# Editing a minibinder against an MmcQ/YjbR family protein

The target is an MmcQ/YjbR family DNA-binding protein from Bacilli.

Target sequence: MVTREKVFAFVEENYNVTPDYPWKTYSNYAALRHNNNEKWFGLIMDITKDKLGLTGYEKIDVLNLKVRKEFIGPLRQKKGIYQAYHMDKSNWVSINLSEVNSMNQIKDLVAESYELTM

Starting binder sequence: VELSDEEESVMFQIANKISDGEIDKAKFIKALEGLRSIVKKFSKTGKRLYYGFIDILKKNGYYWRDVLEEYVNID

Predicted complex (target, then binder):
């Protein structure tokens, strides 16, 4: 299972990025930004899982990542990857981190989002 | 005002587009000012979206500060 702390450690180690918390009333929403242009390459949210269309109301950590438009369909068929919540559904996906077993399963998606938002 | 999930999604998408440079921050602030003068003529849904969006901007320190700083600087 991946935690938001493992995602934060990965982006700090690979990109020298620390999370930004820009919203007072959404205090656990963390933006992952490029240091040089401040564009978002990721957004972590603590939401109830019904927001992804799942049964139940348990709080989960969701990571939004930018992806190529042609990969939206195939990616959404993978376990733990859903239609983007709060972001453009044609360019972003939402990942339920509790359904991901290790950072190795998502590291390439994180890297691709980083490159697409340069 | 309490916004629906869809209304909140509009807010987050706009914030992303401003950060991304797709929406010019100064023009967005001027558009909000212009809309304020005619907002009472909006539909019920239009008023709800406008005032709800403004309320969220005011309540969020980081996002609110960016919008206010730009507005103050053009005065």

All structures and changes in binding described here are computed predictions, not experimental observations.

## Step 1: Phe12 to glutamine, Lys59 to histidine

The starting binder, our current lead, receives glutamine in place of Phe12 and histidine in place of Lys59. Phe12, on helix 1, sits among the target's Trp23, Tyr26, Tyr29 and His86, while Lys59, on helix 4, only grazes target Lys24.

The pair is predicted to impair binding and is dropped. The variant has no reliable bound structure, so its contacts are unknown. Putting a flexible amide where a ring met four other rings is the likelier cause, although the edits are not separated.

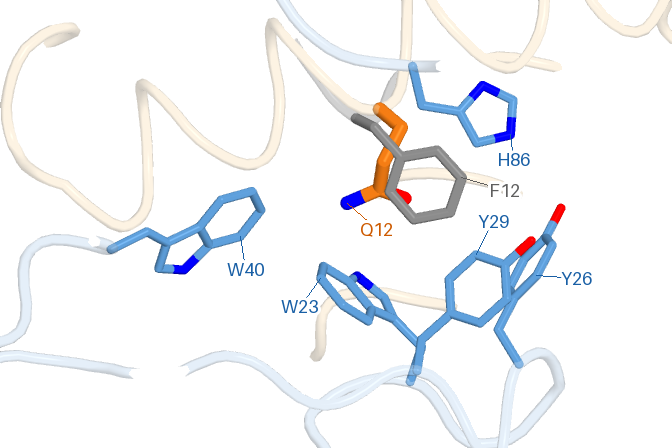
Glutamine in place of Phe12, overlaid on the lead's pose, with the old side chain gray, the new one orange, and target Trp23, Tyr26, Tyr29, Trp40 and His86 blue. Each close-up shows one of several predicted models, with close polar atoms joined by dashes; the description keeps to bonds found in a majority of the models.

## Step 2: Phe12 to tyrosine, Lys59 to arginine

The same binder positions take tyrosine in place of Phe12 and arginine in place of Lys59. This keeps a ring facing the target's aromatic cluster and a positive charge near its Lys24.

The result is a predicted loss, and the lead stands. No dependable pose emerges. The cluster may have no room or partner for an added hydroxyl, but the arginine could also be responsible.

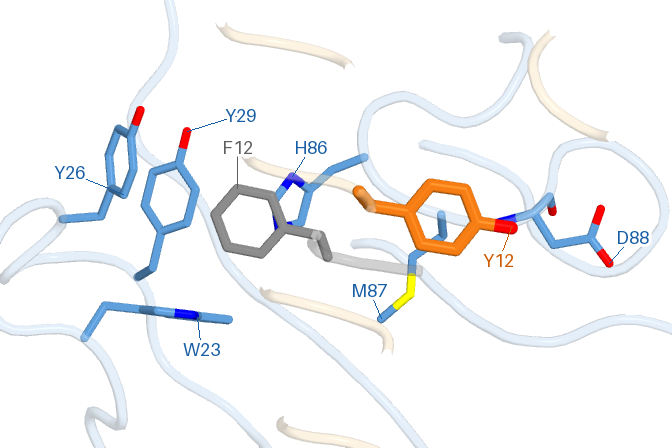
Tyrosine in place of Phe12, with target Trp23, Tyr26, Tyr29 and His86.

## Step 3: Asn16 and Tyr62 to isoleucine

Isoleucine goes in place of both Asn16 and Tyr62 of the binder. Asn16, on helix 1, lies against target Trp40, Met87 and Trp92; Tyr62, in a loop, rests on target Pro22.

This variant is predicted to bind worse and is set aside. Its placement on the target is uncertain. Those nonpolar neighbours might seem to invite isoleucine at position 16, but its branched shape may fit poorly, or losing the ring against proline may be the cost.

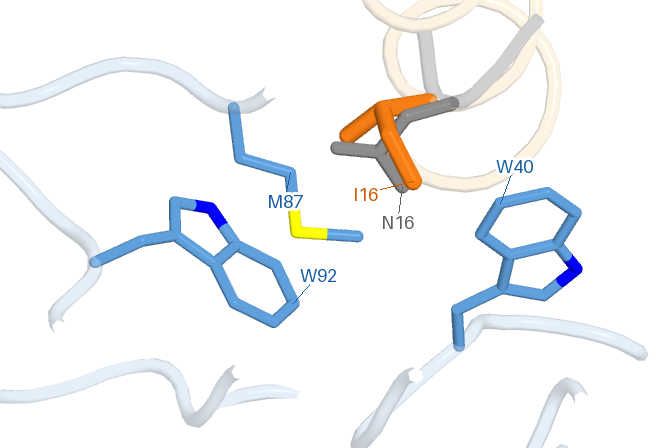
Isoleucine in place of Asn16, beside target Trp40, Met87 and Trp92.

## Step 4: Ser19 to glycine, Tyr63 to arginine

Here the binder has glycine in place of Ser19 and arginine in place of Tyr63. Ser19, on helix 1, brushes target Glu38, Lys39 and Trp40. The loop residue Tyr63 hydrogen-bonds to target Pro22, backbone to backbone.

Together the edits are predicted to be deleterious, and neither is kept. There is no trustworthy pose to inspect. Glycine may loosen the helix, while arginine could disturb a backbone bond only indirectly, perhaps by reshaping the loop.

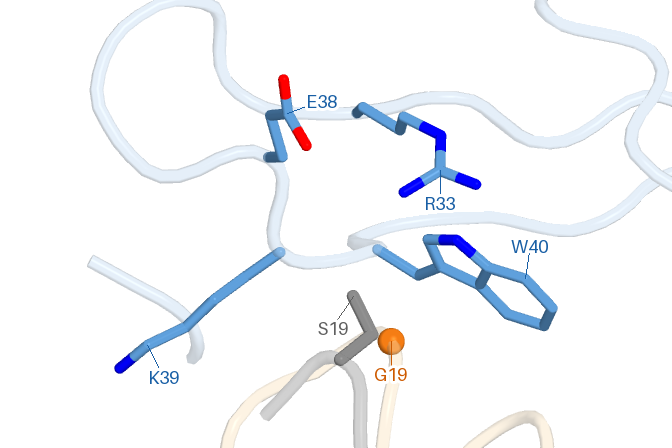
Glycine in place of Ser19, near target Arg33, Glu38, Lys39 and Trp40.

## Step 5: Phe12 and Tyr62 to glutamine

Glutamine in place of both Phe12 and Tyr62 changes two binder rings, one in the target's aromatic cluster and one against its Pro22.

The combination is predicted to diminish binding, leaving the lead unchanged. The model cannot place this variant with confidence. Reduced nonpolar packing is a reasonable explanation at either site.

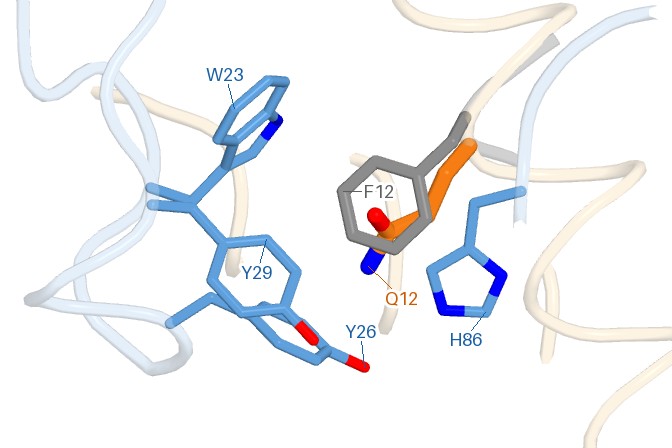
Glutamine in place of Phe12, superimposed on the lead's pose among target Trp23, Tyr26, Tyr29 and His86.

## Step 6: Asp5 to asparagine, Ala15 to isoleucine

Binder helix 1 takes asparagine in place of Asp5 and isoleucine in place of Ala15. Asp5 forms a salt bridge with target Lys51, and the methyl group of Ala15 meets target Trp40.

A predicted loss follows, so the edits are discarded. The new contacts cannot be read reliably. Asparagine keeps aspartate's size but lacks the charge that complements lysine, and isoleucine may be too bulky against the tryptophan.

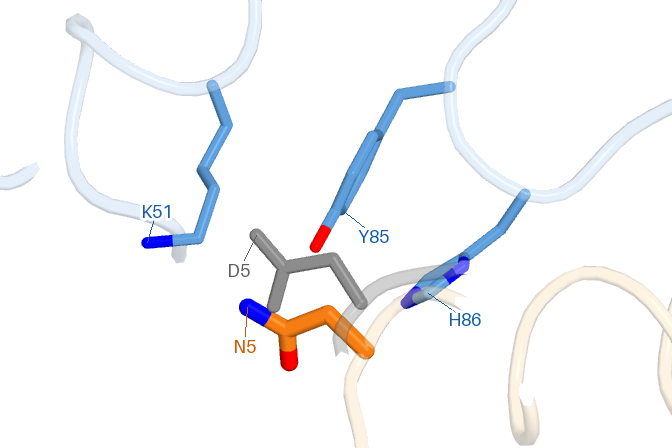
Asparagine in place of Asp5, with target Lys51, Tyr85 and His86.

## Step 7: Asp5 to leucine, Asp20 to glycine

This step puts leucine in place of Asp5 and glycine in place of Asp20, at opposite ends of binder helix 1. The first aspartate pairs with target Lys51; the second just reaches target Lys39.

The variant is predicted to bind worse and goes no further. It finds no well-defined pose. Both edits remove a negative charge near a target lysine, so weaker electrostatic attraction is plausible.

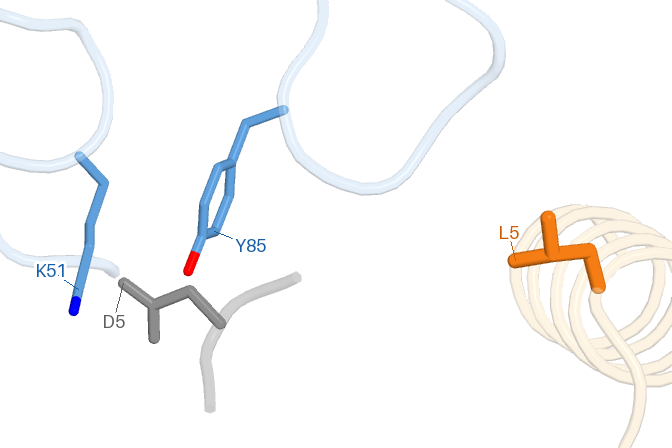
Leucine in place of Asp5, laid onto the lead's pose near target Lys51 and Tyr85.

## Step 8: Asp5 to tyrosine, Ser9 to leucine

The binder now carries tyrosine in place of Asp5, the partner of target Lys51, and leucine in place of Ser9. One helical turn along, Ser9 touches target His86 and hydrogen-bonds to it.

These edits are predicted to impair binding and are not retained. The bound geometry is unresolved, but I suspect that larger, greasier side chains cannot repay the loss of a salt bridge and a hydrogen bond.

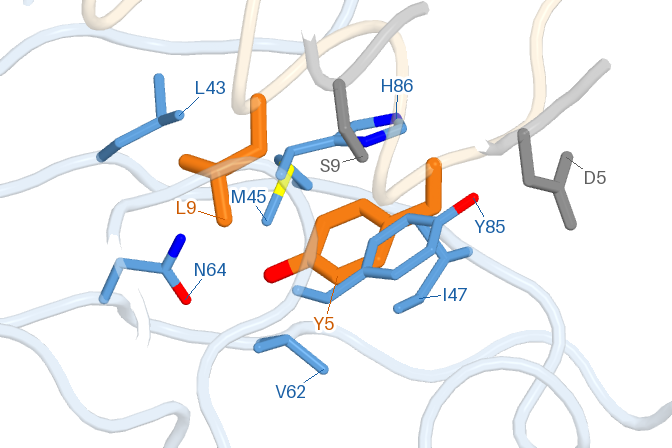
Tyrosine in place of Asp5 and leucine in place of Ser9, overlaid on the lead's pose, with target residues including Met45, Ile47, Tyr85 and His86.

## Step 9: Asp5 to serine, Asn16 to isoleucine

Serine in place of Asp5 comes with isoleucine in place of Asn16. The binder's aspartate faces target Lys51, and its asparagine meets target Trp40, Met87 and Trp92.

The pair is predicted to be deleterious, and the lead holds. No convincing pose is available. The missing charge would fit steps 6 to 8, and an awkward isoleucine would fit step 3, so either may contribute.

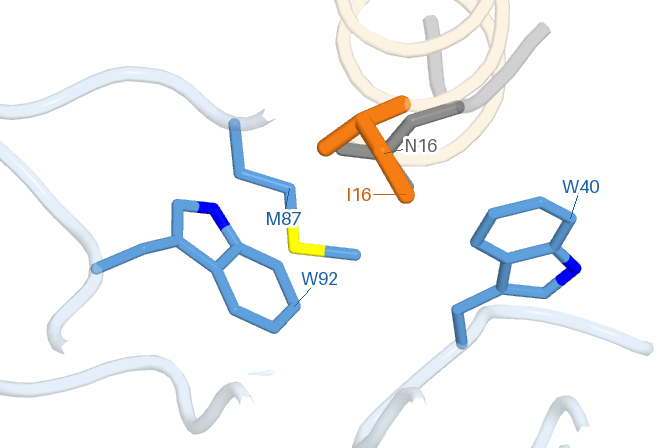
Isoleucine in place of Asn16, shown with target Trp40, Met87 and Trp92.

## Step 10: Ser19 to glutamate, Asp20 to phenylalanine

The end of binder helix 1 receives glutamate in place of Ser19 and phenylalanine in place of Asp20. Both original residues skim the target loop that runs from Glu38 to Trp40.

The change is predicted to diminish binding and is dropped. Without a settled pose the reason is tentative: glutamate may be repelled by target Glu38, while phenylalanine offers no charge to target Lys39.

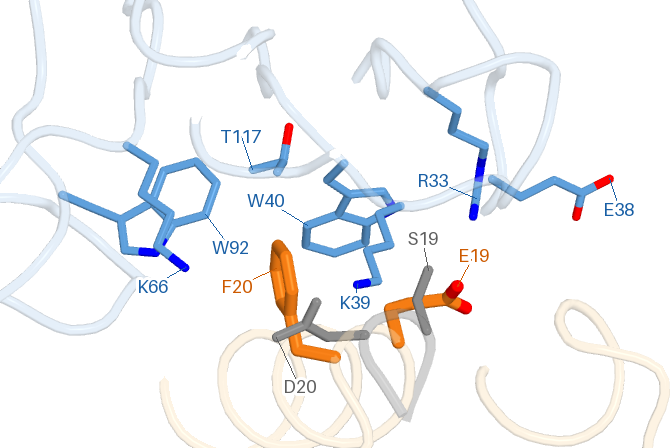
Glutamate in place of Ser19 and phenylalanine in place of Asp20, with target residues including Arg33, Glu38, Lys39 and Trp40.

## Step 11: Ser9 to glutamine, Phe12 to threonine

The edits are glutamine in place of Ser9 and threonine in place of Phe12. Both binder residues contact target His86, the serine through a hydrogen bond and the phenylalanine as part of the aromatic cluster.

The outcome is a predicted loss, and neither edit survives. The variant cannot be positioned reliably. Threonine is probably too small to stand in for the ring, and glutamine may be too long to reproduce serine's bond.

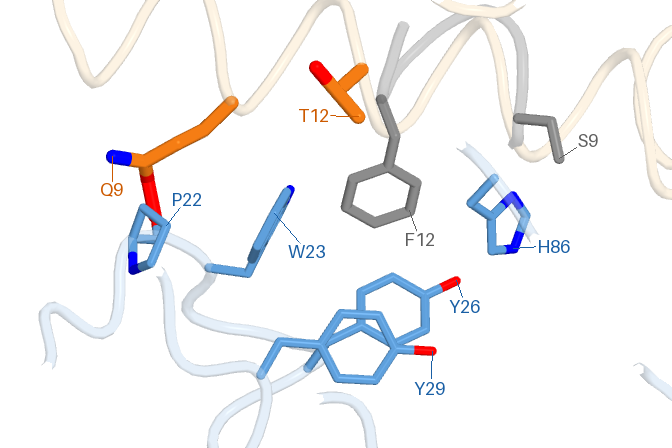
Threonine in place of Phe12 and glutamine in place of Ser9, with target Pro22, Trp23, Tyr26, Tyr29 and His86.

## Step 12: Phe12 to valine, Ser19 to arginine

Valine goes in place of Phe12, the binder's contact with the aromatic cluster, and arginine in place of Ser19, which lightly touches target Glu38, Lys39 and Trp40.

This design is predicted to bind worse, so the lead remains. Its pose is doubtful. Valine is nonpolar but lacks a broad, flat face, and arginine could meet repulsion from target Lys39 as readily as attraction from Glu38.

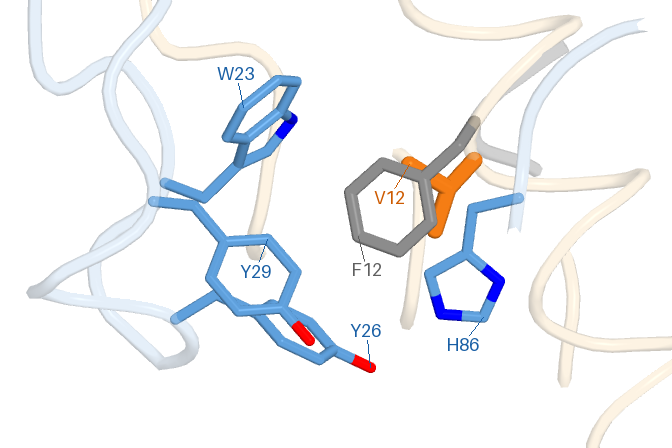
Valine in place of Phe12, superimposed on the lead's pose with target Trp23, Tyr26, Tyr29 and His86.

## Step 13: Phe12 to glutamine, Ile56 to valine

Glutamine in place of Phe12 is paired with valine in place of Ile56. Phe12 occupies the target's aromatic cluster, whereas Ile56, on binder helix 4, has no lasting contact with the target.

The edits are predicted to impair binding and are left behind. Again no clear pose forms. Glutamine at position 12 has now fared poorly with three different companions, which points toward the missing ring without isolating it.

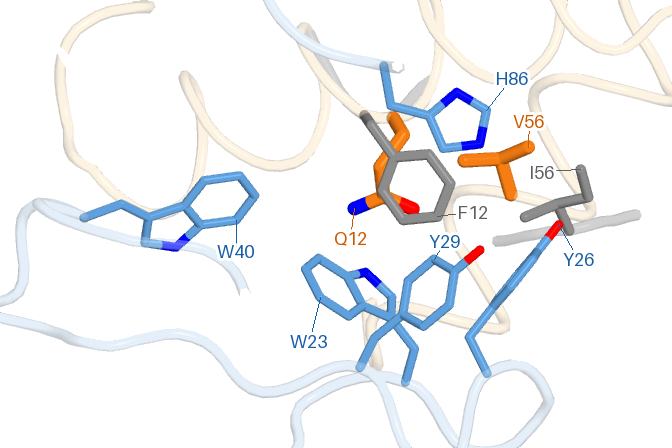
Glutamine in place of Phe12 and valine in place of Ile56, overlaid on the lead's pose with target Trp23, Tyr26, Tyr29, Trp40 and His86.

## Step 14: Leu35 to asparagine, Tyr51 to phenylalanine

The binder takes asparagine in place of Leu35, in a loop, and phenylalanine in place of Tyr51, on helix 4. Neither original residue touches the target consistently.

The pair is predicted to boost binding greatly, and this variant becomes the current lead. Neither new residue makes a steady target contact, but the pose shifts and binder Tyr71 gains a backbone hydrogen bond to target Trp23. The effect is presumably indirect: asparagine often suits turns, and phenylalanine is easier to bury than tyrosine, so the helices may settle differently. The contacts do not reveal which edit matters.

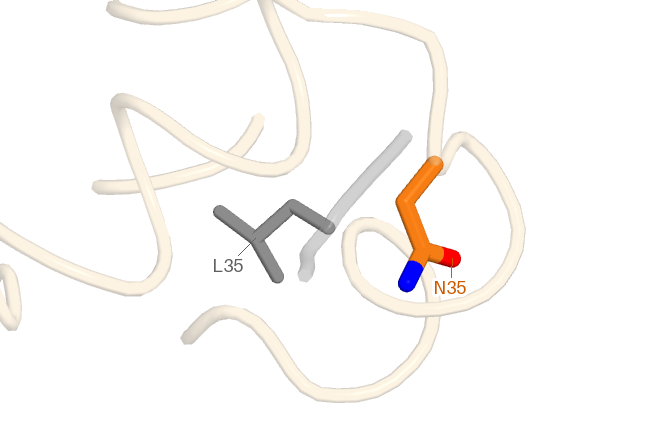
Asparagine in place of Leu35, with the old binder laid onto the new pose and no target residue near enough to draw.

## Step 15: Asn16 to leucine, Ser19 to phenylalanine

The new lead receives leucine in place of Asn16 and phenylalanine in place of Ser19. In this lead, Asn16 lies against target Trp40 and Met87, while Ser19 touches Trp40 and hydrogen-bonds to the backbone of target Glu38.

The predicted loss is large, and the edits are rejected. No credible pose remains. Phenylalanine cannot make serine's side-chain hydrogen bond, and either replacement may crowd target Trp40.

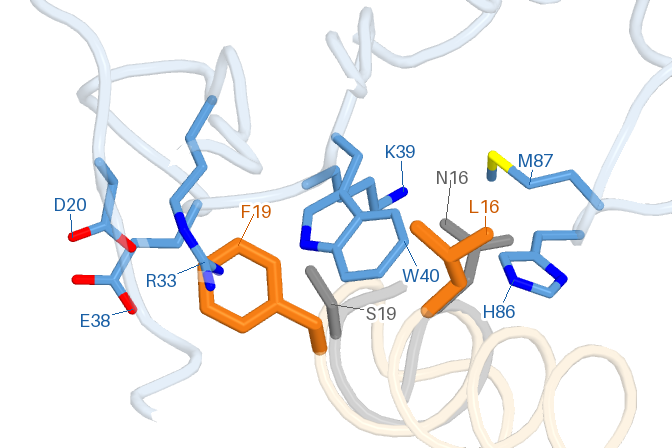
Phenylalanine in place of Ser19 and leucine in place of Asn16, overlaid on the lead's pose, with target residues including Glu38, Lys39, Trp40 and Met87.

## Step 16: Leu32 to alanine, Tyr63 to serine

This step puts alanine in place of Leu32, on binder helix 2, and serine in place of Tyr63, in a binder loop. Neither has a persistent target contact in the current lead, where Tyr63 no longer holds target Pro22.

The edits are predicted to improve binding and join Asn35 and Phe51 in the current lead. The smaller residues also make no steady contact, so the interface does not explain the gain. A subtle adjustment of the binder's own fold is possible.

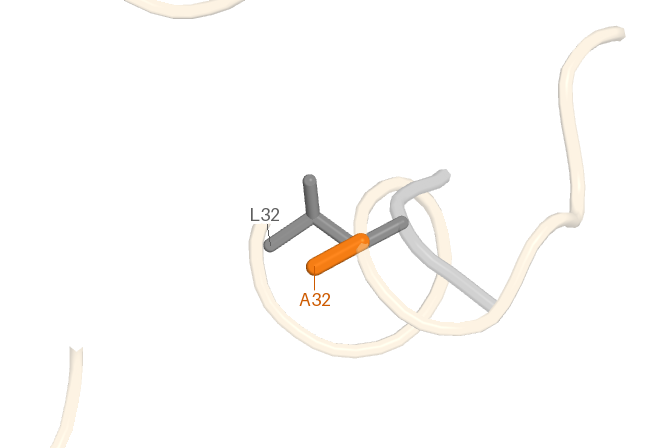
Alanine in place of Leu32, with no target residue close enough to show.

## Step 17: Phe12 to valine, Asn16 to methionine

Valine goes in place of Phe12 and methionine in place of Asn16. The binder's Phe12 still meets target Trp23, Tyr26, Tyr29 and His86, and its Asn16 meets target Trp40 and Met87.

The variant is predicted to bind far worse and is not adopted. Val12 keeps only His86, while Met16 retains both neighbours and adds target Trp92. Elsewhere, binder Tyr71 gains packing against target Trp23, and binder Ser19 loses its packing against target Trp40. The added contacts apparently cannot make up for those lost, most likely the ones in the aromatic cluster.

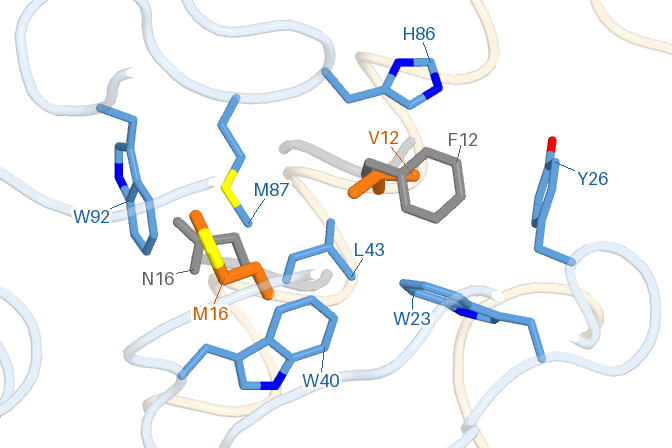
Valine in place of Phe12 and methionine in place of Asn16, with target residues including Trp23, Tyr26, Trp40, His86, Met87 and Trp92.

## Step 18: Phe12 to arginine, Ala15 to proline

Binder helix 1 takes arginine in place of Phe12, which sits in the aromatic cluster, and proline in place of Ala15, which rests on target Trp40.

The combination is predicted to be strongly deleterious, and the lead is kept. The model gives no secure pose. Arginine would bring a charge into a largely nonpolar site, and proline, lacking a backbone NH, probably distorts the main binding helix.

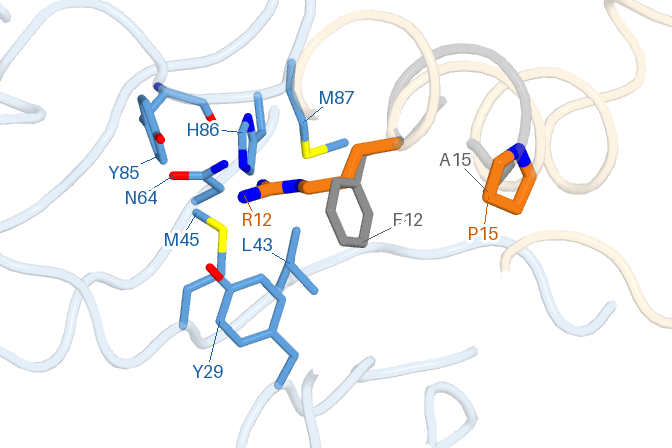
Arginine in place of Phe12 and proline in place of Ala15, laid onto the lead's pose, with target residues including Tyr29, Tyr85, His86 and Met87.

## The resulting design and what the target favors

The best design comes from step 16, with alanine in place of Leu32, asparagine in place of Leu35, phenylalanine in place of Tyr51 and serine in place of Tyr63. It is predicted to bind far better than the start, and its interface is modelled with confidence.

Final binder sequence: VELSDEEESVMFQIANKISDGEIDKAKFIKAAEGNRSIVKKFSKTGKRLYFGFIDILKKNGYSWRDVLEEYVNID

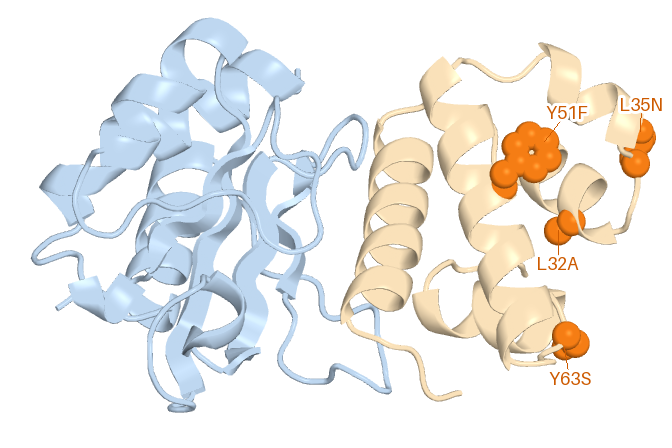
The whole final complex, with the target pale blue, the binder pale orange, and side chains that differ from the start as orange spheres.

The predictions favor a binder whose first helix carries most of the interface, with phenylalanine at position 12 among target Trp23, Tyr26, Tyr29 and His86. On one side of it, they favor an acidic Asp5 for target Lys51 and a small, hydrogen-bonding Ser9 for target His86. On the other, compact Ala15, Asn16 and Ser19 fit around target Trp40, with Ser19 bonding to the backbone of target Glu38, and binder Asp20 lies against target Lys39.

Other modelled contacts come from positions never edited. Binder Glu8 hydrogen-bonds to target Tyr26, and binder Gln13 rests on target Met87. On binder helix 5, Glu70 bonds to target Thr25, and Tyr71 to target Trp23 and Tyr26.

The predictions argue against replacing Phe12, removing the charge at position 5, putting bulky nonpolar groups at the small or polar contact sites, or introducing glycine or proline into helix 1. Because every step pairs two edits, these single-position preferences remain inferences. Overall, they favor preserving the binding face of helix 1 and exploring positions without steady target contacts, where both predicted gains arise.